Engineer: An exposed phenylalanine near the start of a helix marks this site on bacterial acyl carrier protein.

The target: MSQDVLAKLIDVASQHFKVDRTTLTPETDFFKELGINSFQALSLLSEIEKKFSIEIPDYELQGVNTFNQLAEVISSRIG

The starting antibody Fv: VH: QITLKESGPTLVKPTQTLTLTCTFSGFSLTMKFYVLSWIRQPPGKALEWLALIERQPSGTNNPSLKSRLTVTKDTSKNQVVLTMTNMDPVDTATYYCARLVRGLDYLYWGQGTLVTVSS VL: DIQMTQSPSSLSTSVGDRVTITCRASQGISWALAWYQQKPGKAPKLLIYEASSLESGVASRFSGSGSGTDFTFTISSLQPEDVATYFCQQGYSENATFGQGTKLEIK

In silico complex, binder last:
């Protein structure tokens, strides 16, 4: 489940930010390495909520930096 | 609990510069990400987005007004400031500050402040 | 700018009636659409986000549907307290744009 979620998340982020998915790893820090701004972060979160049919308040992601960390939060909410 | 409140003058003469302050609580400008916007509503008309500010130093202004708008922030005071130059009677509106959330919608609004531009 | 065309501009109907309001975007915005209620002298209140999701604490008679360019807002059975102006808003771009609103009144 977590690996399925991680792969799908990376695909969503690759398409959303229009970056080559082969440059993205589970440990990629999406703020530091992708340089996304706050609107882009909220936009991706909204797309994730639709794709996974979940709700994630943005304050719960303030300590999340990597795709692997985000995938764990998503996985905990799919249940 | 997140709250926002607009403050500033309610009457401005044409050509003057308007300065409005949004004071908020329940979140901090030191957060990893946030989007705060200024949005106005002329009496009886549609809402118009003016500008946003976020964690990155630069914000984004409505292209139709960009030369007249400056948005700044004061992290220590939990404040965001809108400056709008060369006010005209058509700029008479209720001015809101609002926070964008994960649904790409403005869930949190200040109560608004009516600014009248009149000689 | 993404133009949001909302209709009708005003609507007068009876308590218990179904109300339908539409919003059309000038380009595809996927599901990035919100619906707001605004009463005189008050800030907008979010009702529907992501085209069809009901905000917490909002009555279940309110609903939204659509994606892409065409969106619909419905009140299944109009109540007296629903007298207000209703707006759509696109969140697809940083430059949010709003419909001009629908003023809803009771006959």
């Amino acid at each position: 489940m977590s690996q399925d979620v991680l792969a799908k998340l990376i695909d969503v982020a690759s398409q959303h930010f229009k970056v080559d998915r082969t440059t993205l790893t589970p440990e990629t820090d999406f703020f530091k390495e992708l340089g996304i701004n706050s609107f882009q972060a909220l936009s991706l979160l909204s797309e994730i909520e639709k794709k996974f049919s979940i709700e994630i308040p943005d304050y719960e992601l303030q300590g999340v930096n990597t795709f692997n960390q985000l995938a764990e939060v998503i996985s905990s909410r799919i249940g | 609990q997140i709250t926002l409140k607009e403050s500033g003058p309610t009457l401005v003469k044409p050509t003057q510069t308007l300065t409005l302050t949004c004071t908020f609580s329940g979140f901090s400008l030191t957060m990893k990400f946030y989007v705060l916007s200024w949005i106005r509503q002329p009496p009886g008309k549609a809402l118009e987005w003016l500008a946003l500010i976020e964690r990155q130093p630069s914000g984004t202004n409505n292209p139709s007004l960009k030369s007249r708008l400056t948005v700044t922030k004061d992290t220590s005071k939990n404040q965001v400031v809108l400056t709008m130059t060369n006010m005209d009677p058509v700029d008479t509106a209720t001015y809101y500050c609002a926070r964008l959330v994960r649904g790409l919608d403005y869930l949190y609004w200040g109560q608004g402040t009516l600014v009248t531009v009149s000689s | 700018d993404i133009q949001m065309t909302q209709s009708p501009s005003s609507l007068s109907t009876s308590v218990g009636d179904r109300v339908t309001i539409t919003c059309r975007a000038s380009q595809g915005i996927s599901w990035a659409l919100a619906w707001y209620q605004q009463k005189p002298g008050k800030a907008p209140k979010l009702l529907i986000y992501e085209a069809s999701s009901l905000e917490s604490g909002v009555a279940s008679r309110f609903s939204g549907s659509g994606s892409g360019t065409d969106f619909t807002f419905t009140i299944s059975s109009l109540q007296p307290e629903d007298v207000a102006t209703y707006f759509c808003q696109q969140g697809y771009s940083e430059n949010a744009t709003f419909g001009q609103g629908t003023k809803l009144e009771i006959k």

Analyst: All structures and outcomes here are computed, with effects judged at the predicted interface rather than measured. HC and LC mark the antibody's heavy and light chains, each numbered sequentially.

Engineer: What does HC M31N, in CDR-H1, do?

Analyst: It is predicted to stabilize the complex and becomes the parent, the design that changes are built on. Methionine only rests against target Gln62. Asparagine keeps that contact and adds hydrogen bonds to Gln62 and the target's Asp58 backbone, suggesting this spot suits a polar residue.

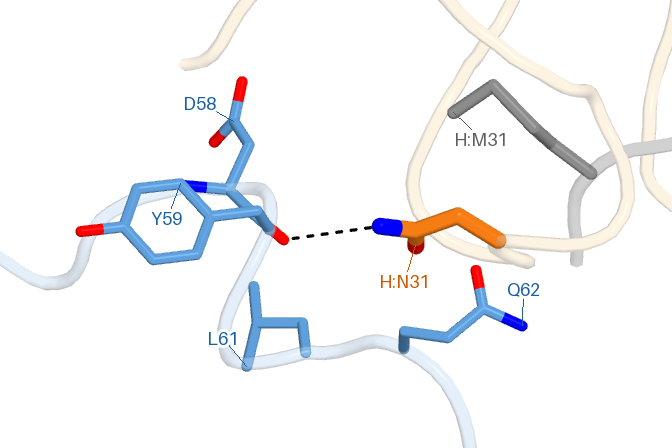
HC M31N, old side chain gray and new orange, with target Asp58 and Gln62 in blue. Only one of the repeated predictions is pictured each time, with dashes for its possible hydrogen bonds; the description keeps to bonds found in a majority of the models.

Engineer: And HC R102F, in CDR-H3?

Analyst: The calculation strongly disfavors it. The parent's arginine forms salt bridges with target Glu49 and Asp58, while the variant has no reliable placement. A rigid ring may fit poorly among these acids.

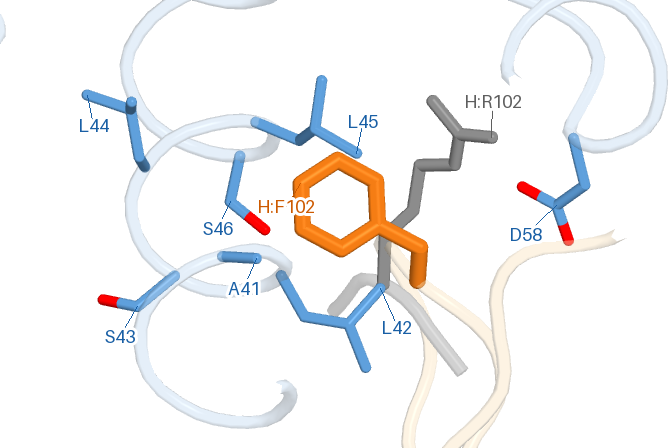
HC R102F laid onto the parent's pose, near target Leu45 and Asp58.

Engineer: What about HC K32P, in CDR-H1?

Analyst: It is computed to be unfavorable. Proline keeps the contacts with target Phe31 and Ser38 but loses lysine's hydrogen bond to Asn65. Neighboring HC Asn31 also loses its hydrogen bonds, perhaps because proline constrains the loop.

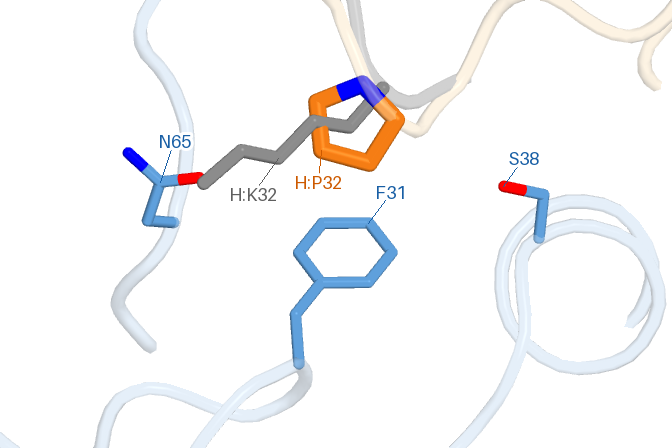
HC K32P with target Phe31, Ser38 and Asn65.

Engineer: How does LC E94L, in CDR-L3, fare?

Analyst: It is predicted to destabilize the complex greatly. Both side chains lie against target Phe39, but only glutamate hydrogen-bonds to Asn37, and HC Val35 also loses target Leu42. Hydrophobic contact alone seems insufficient here.

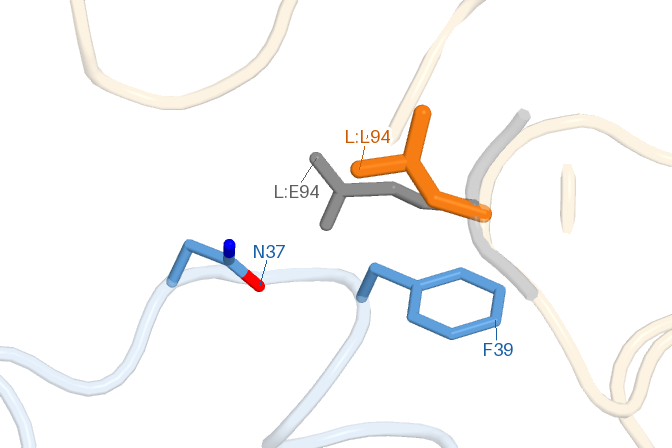
LC E94L beside target Asn37 and Phe39.

Engineer: What of HC L100I, in CDR-H3?

Analyst: It is strongly disfavored by the calculation. Leucine spans target Phe39 and Leu42, whereas isoleucine reaches only Phe39. HC Leu104 also loses target Phe39, and LC Glu94 its bond to target Asn37. Branching nearer the backbone probably disturbs a close fit.

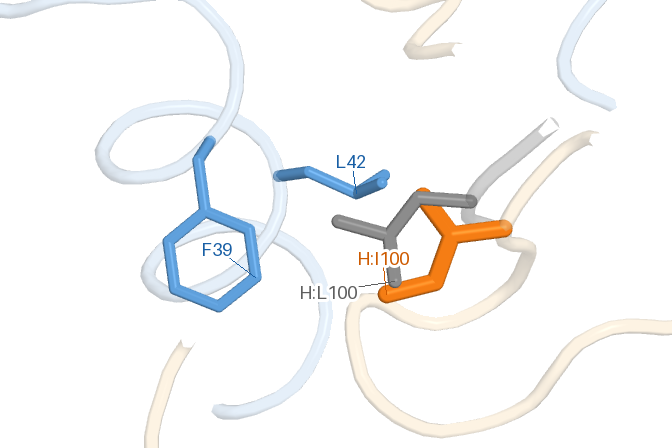
HC L100I with target Phe39 and Leu42.

Engineer: And HC L100G?

Analyst: It is computed to be highly unfavorable, and no dependable arrangement of the complex emerges. Glycine has no side chain to cover target Phe39 and Leu42, so leucine's bulk and shape both appear to matter.

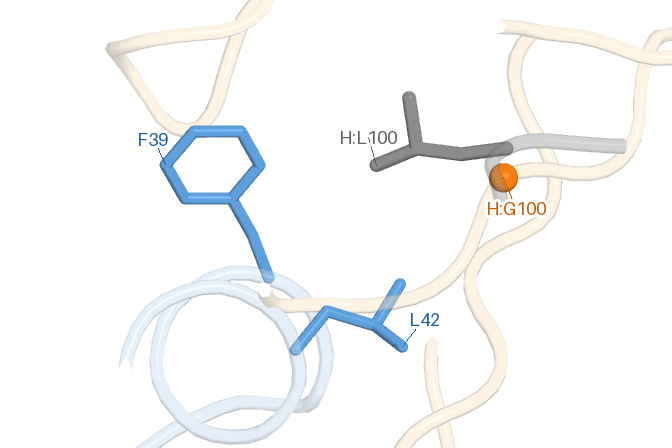
HC L100G laid onto the parent's pose, beside target Phe39 and Leu42.

Engineer: What happens with HC R102S and HC D105R together, both in CDR-H3?

Analyst: The pair is predicted to stabilize the complex greatly, and both carry forward. HC Ser102 trades arginine's salt bridges for a hydrogen bond to target Glu49 and contact with Leu45. Elsewhere, HC Val35 gains target Phe39 and HC Glu54 bonds to target Ser38. HC position 105 has no consistent target contact before or after, but could act indirectly, so neither change earns sole credit.

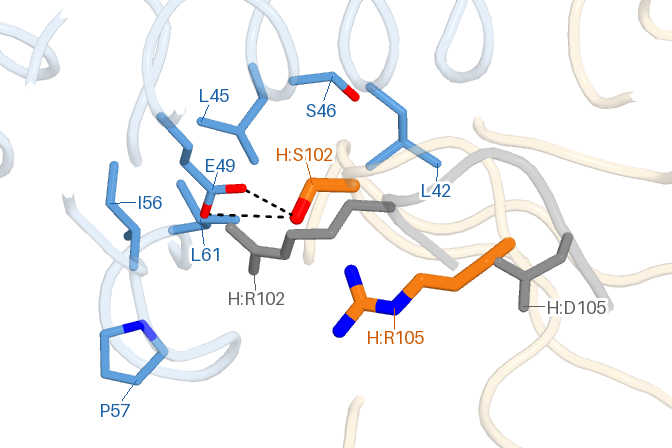
HC R102S and D105R, with target Leu45, Ser46 and Glu49.

Engineer: And HC G103S, in the same loop?

Analyst: The calculation disfavors it. The backbone hydrogen bond to target Ser46 survives, but LC Trp31 loses touch with that serine. There may be little room for a side chain.

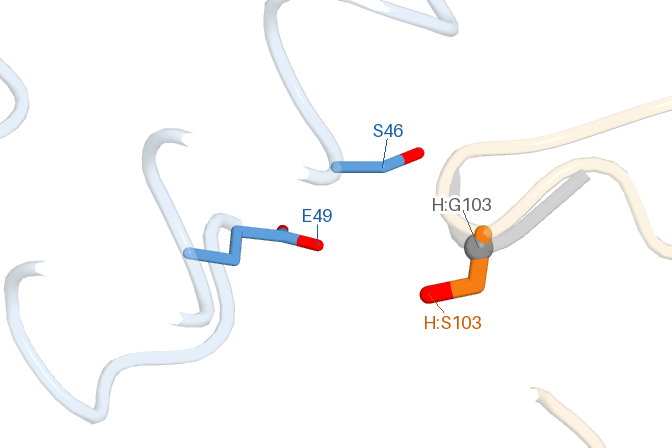
HC G103S near target Ser46 and Glu49.

Engineer: What does HC S102Y do?

Analyst: A large destabilization is predicted. Tyrosine hydrogen-bonds to target Glu55 in place of Glu49, HC Val35 loses target Phe39, and LC Glu50 ends up near the like-charged target Glu49. As with phenylalanine, a ring here seems to distort the fit.

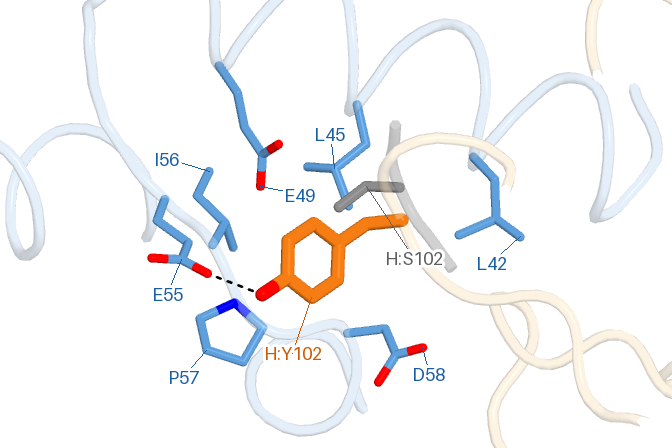
HC S102Y with target Leu45, Glu49 and Glu55.

Engineer: How about HC R55F, in CDR-H2?

Analyst: It is favored by the calculation and becomes the parent. Phenylalanine stays against target Phe31 but gives up arginine's hydrogen bonds to Phe31, Ile36 and Ser38, while HC Tyr34 gains one to target Asp58. An uncharged ring may suit this spot better.

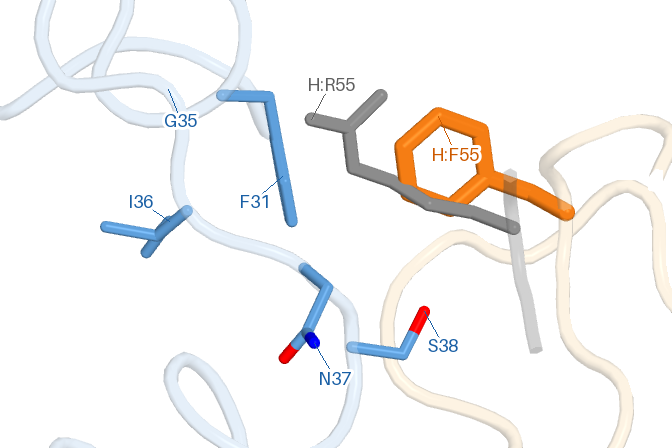
HC R55F near target Phe31, Ile36 and Ser38.

Engineer: And HC F55H?

Analyst: It is computed to be about neutral, so phenylalanine stays. Histidine only grazes target Phe31 and Ser38. It too is a largely uncharged ring, which may matter more than phenylalanine's closer contact with Phe31.

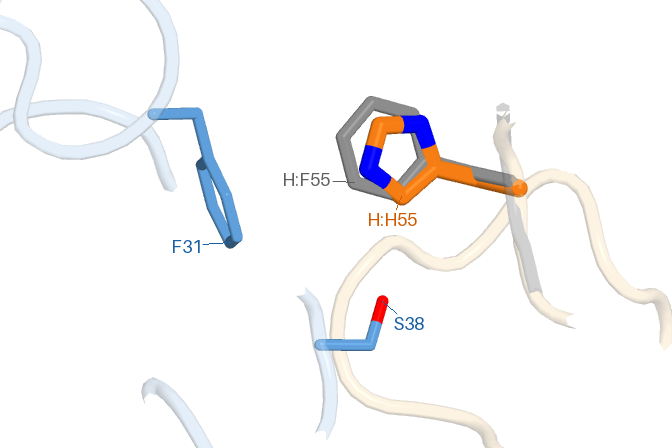
HC F55H with target Phe31 and Ser38.

Engineer: What about HC F33M, in CDR-H1, with LC Y49L, in the framework?

Analyst: Together they are predicted to destabilize the complex. Methionine keeps target Phe31, Ala41 and Leu61 but loses phenylalanine's reach to Phe30 and Val64. Leucine loses tyrosine's hydrogen bond to target Glu55. This variant cannot separate the two effects.

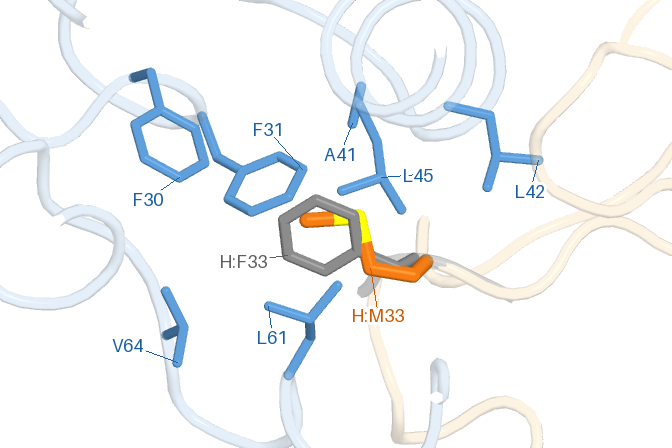
HC F33M among target Phe30, Phe31, Ala41, Leu61 and Val64.

Engineer: And HC F33I alone?

Analyst: It is computed to be unfavorable. Isoleucine touches only target Asp58 and Leu61, and HC Asn31 loses its bond to the Asp58 backbone. The hydrophobic pocket seems to need phenylalanine's broad ring.

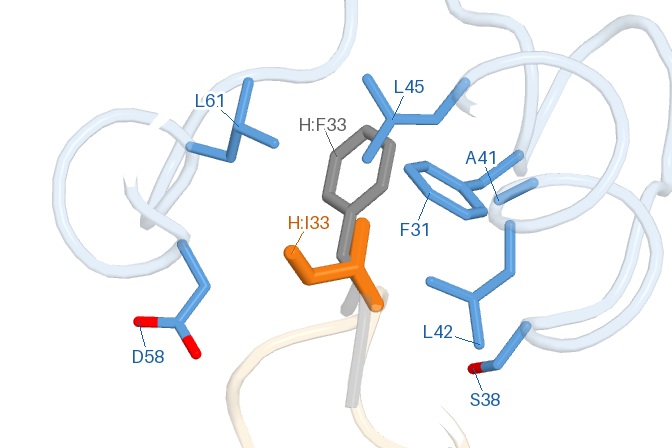
HC F33I with target Phe31, Asp58 and Leu61.

Engineer: How does LC W31Q, in CDR-L1, fare?

Analyst: Predicted stability is essentially unchanged, and the parent stays. Tryptophan lies across target Ser46, Glu47 and Lys50, while glutamine merely brushes Lys50. Covering that polar surface apparently adds little.

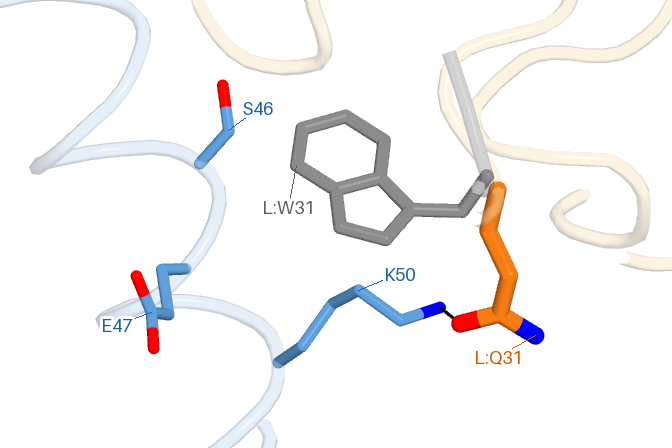
LC W31Q beside target Ser46, Glu47 and Lys50.

Engineer: And LC Y49F?

Analyst: The calculation is indifferent, so tyrosine stays. Removing the hydroxyl removes the hydrogen bond to target Glu55 at no evident cost. That points toward HC F33M as the problem in the earlier pair, though LC Y49L is untested alone.

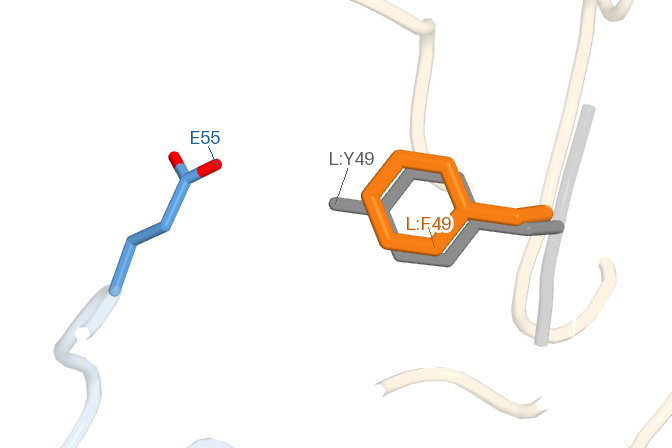
LC Y49F with target Glu55.

Engineer: Which design is best overall?

Analyst: The one carrying HC M31N, R55F, R102S and D105R. The calculation strongly favors it over the start, and its interface is confidently predicted.

Its sequence: VH: QITLKESGPTLVKPTQTLTLTCTFSGFSLTNKFYVLSWIRQPPGKALEWLALIEFQPSGTNNPSLKSRLTVTKDTSKNQVVLTMTNMDPVDTATYYCARLVSGLRYLYWGQGTLVTVSS VL: DIQMTQSPSSLSTSVGDRVTITCRASQGISWALAWYQQKPGKAPKLLIYEASSLESGVASRFSGSGSGTDFTFTISSLQPEDVATYFCQQGYSENATFGQGTKLEIK

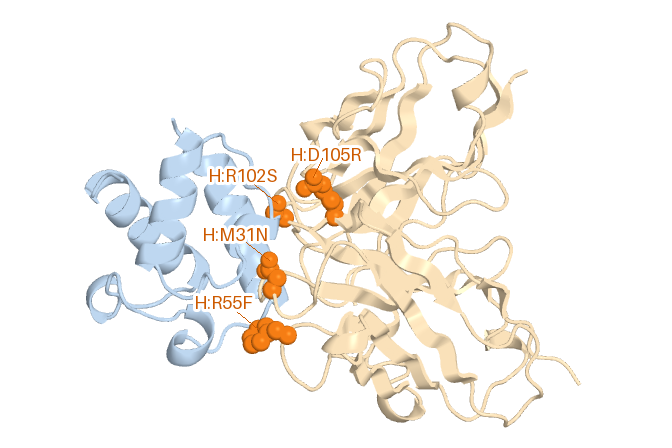
The final complex, target pale blue and binder pale orange, with side chains that differ from the start as orange spheres.

Engineer: So what does this target want from a binder?

Analyst: The predictions favor two well-fitted hydrophobic anchors: HC Phe33 in the pocket around target Phe30 and Leu61, and HC Leu100 across target Phe39 and Leu42. Around them, they favor hydrogen bonds from HC Asn31, HC Lys32 and LC Glu94 to target Asp58, Asn65 and Asn37 respectively. They also prefer an uncharged ring at HC 55, glycine at HC 103, and a small polar serine at HC 102, tested together with HC Arg105.

They disfavor aromatics at HC 102, proline at HC 32, leucine at LC 94, and shrinking or reshaping either anchor. LC 31 and LC 49 appear more forgiving, accepting glutamine and phenylalanine respectively.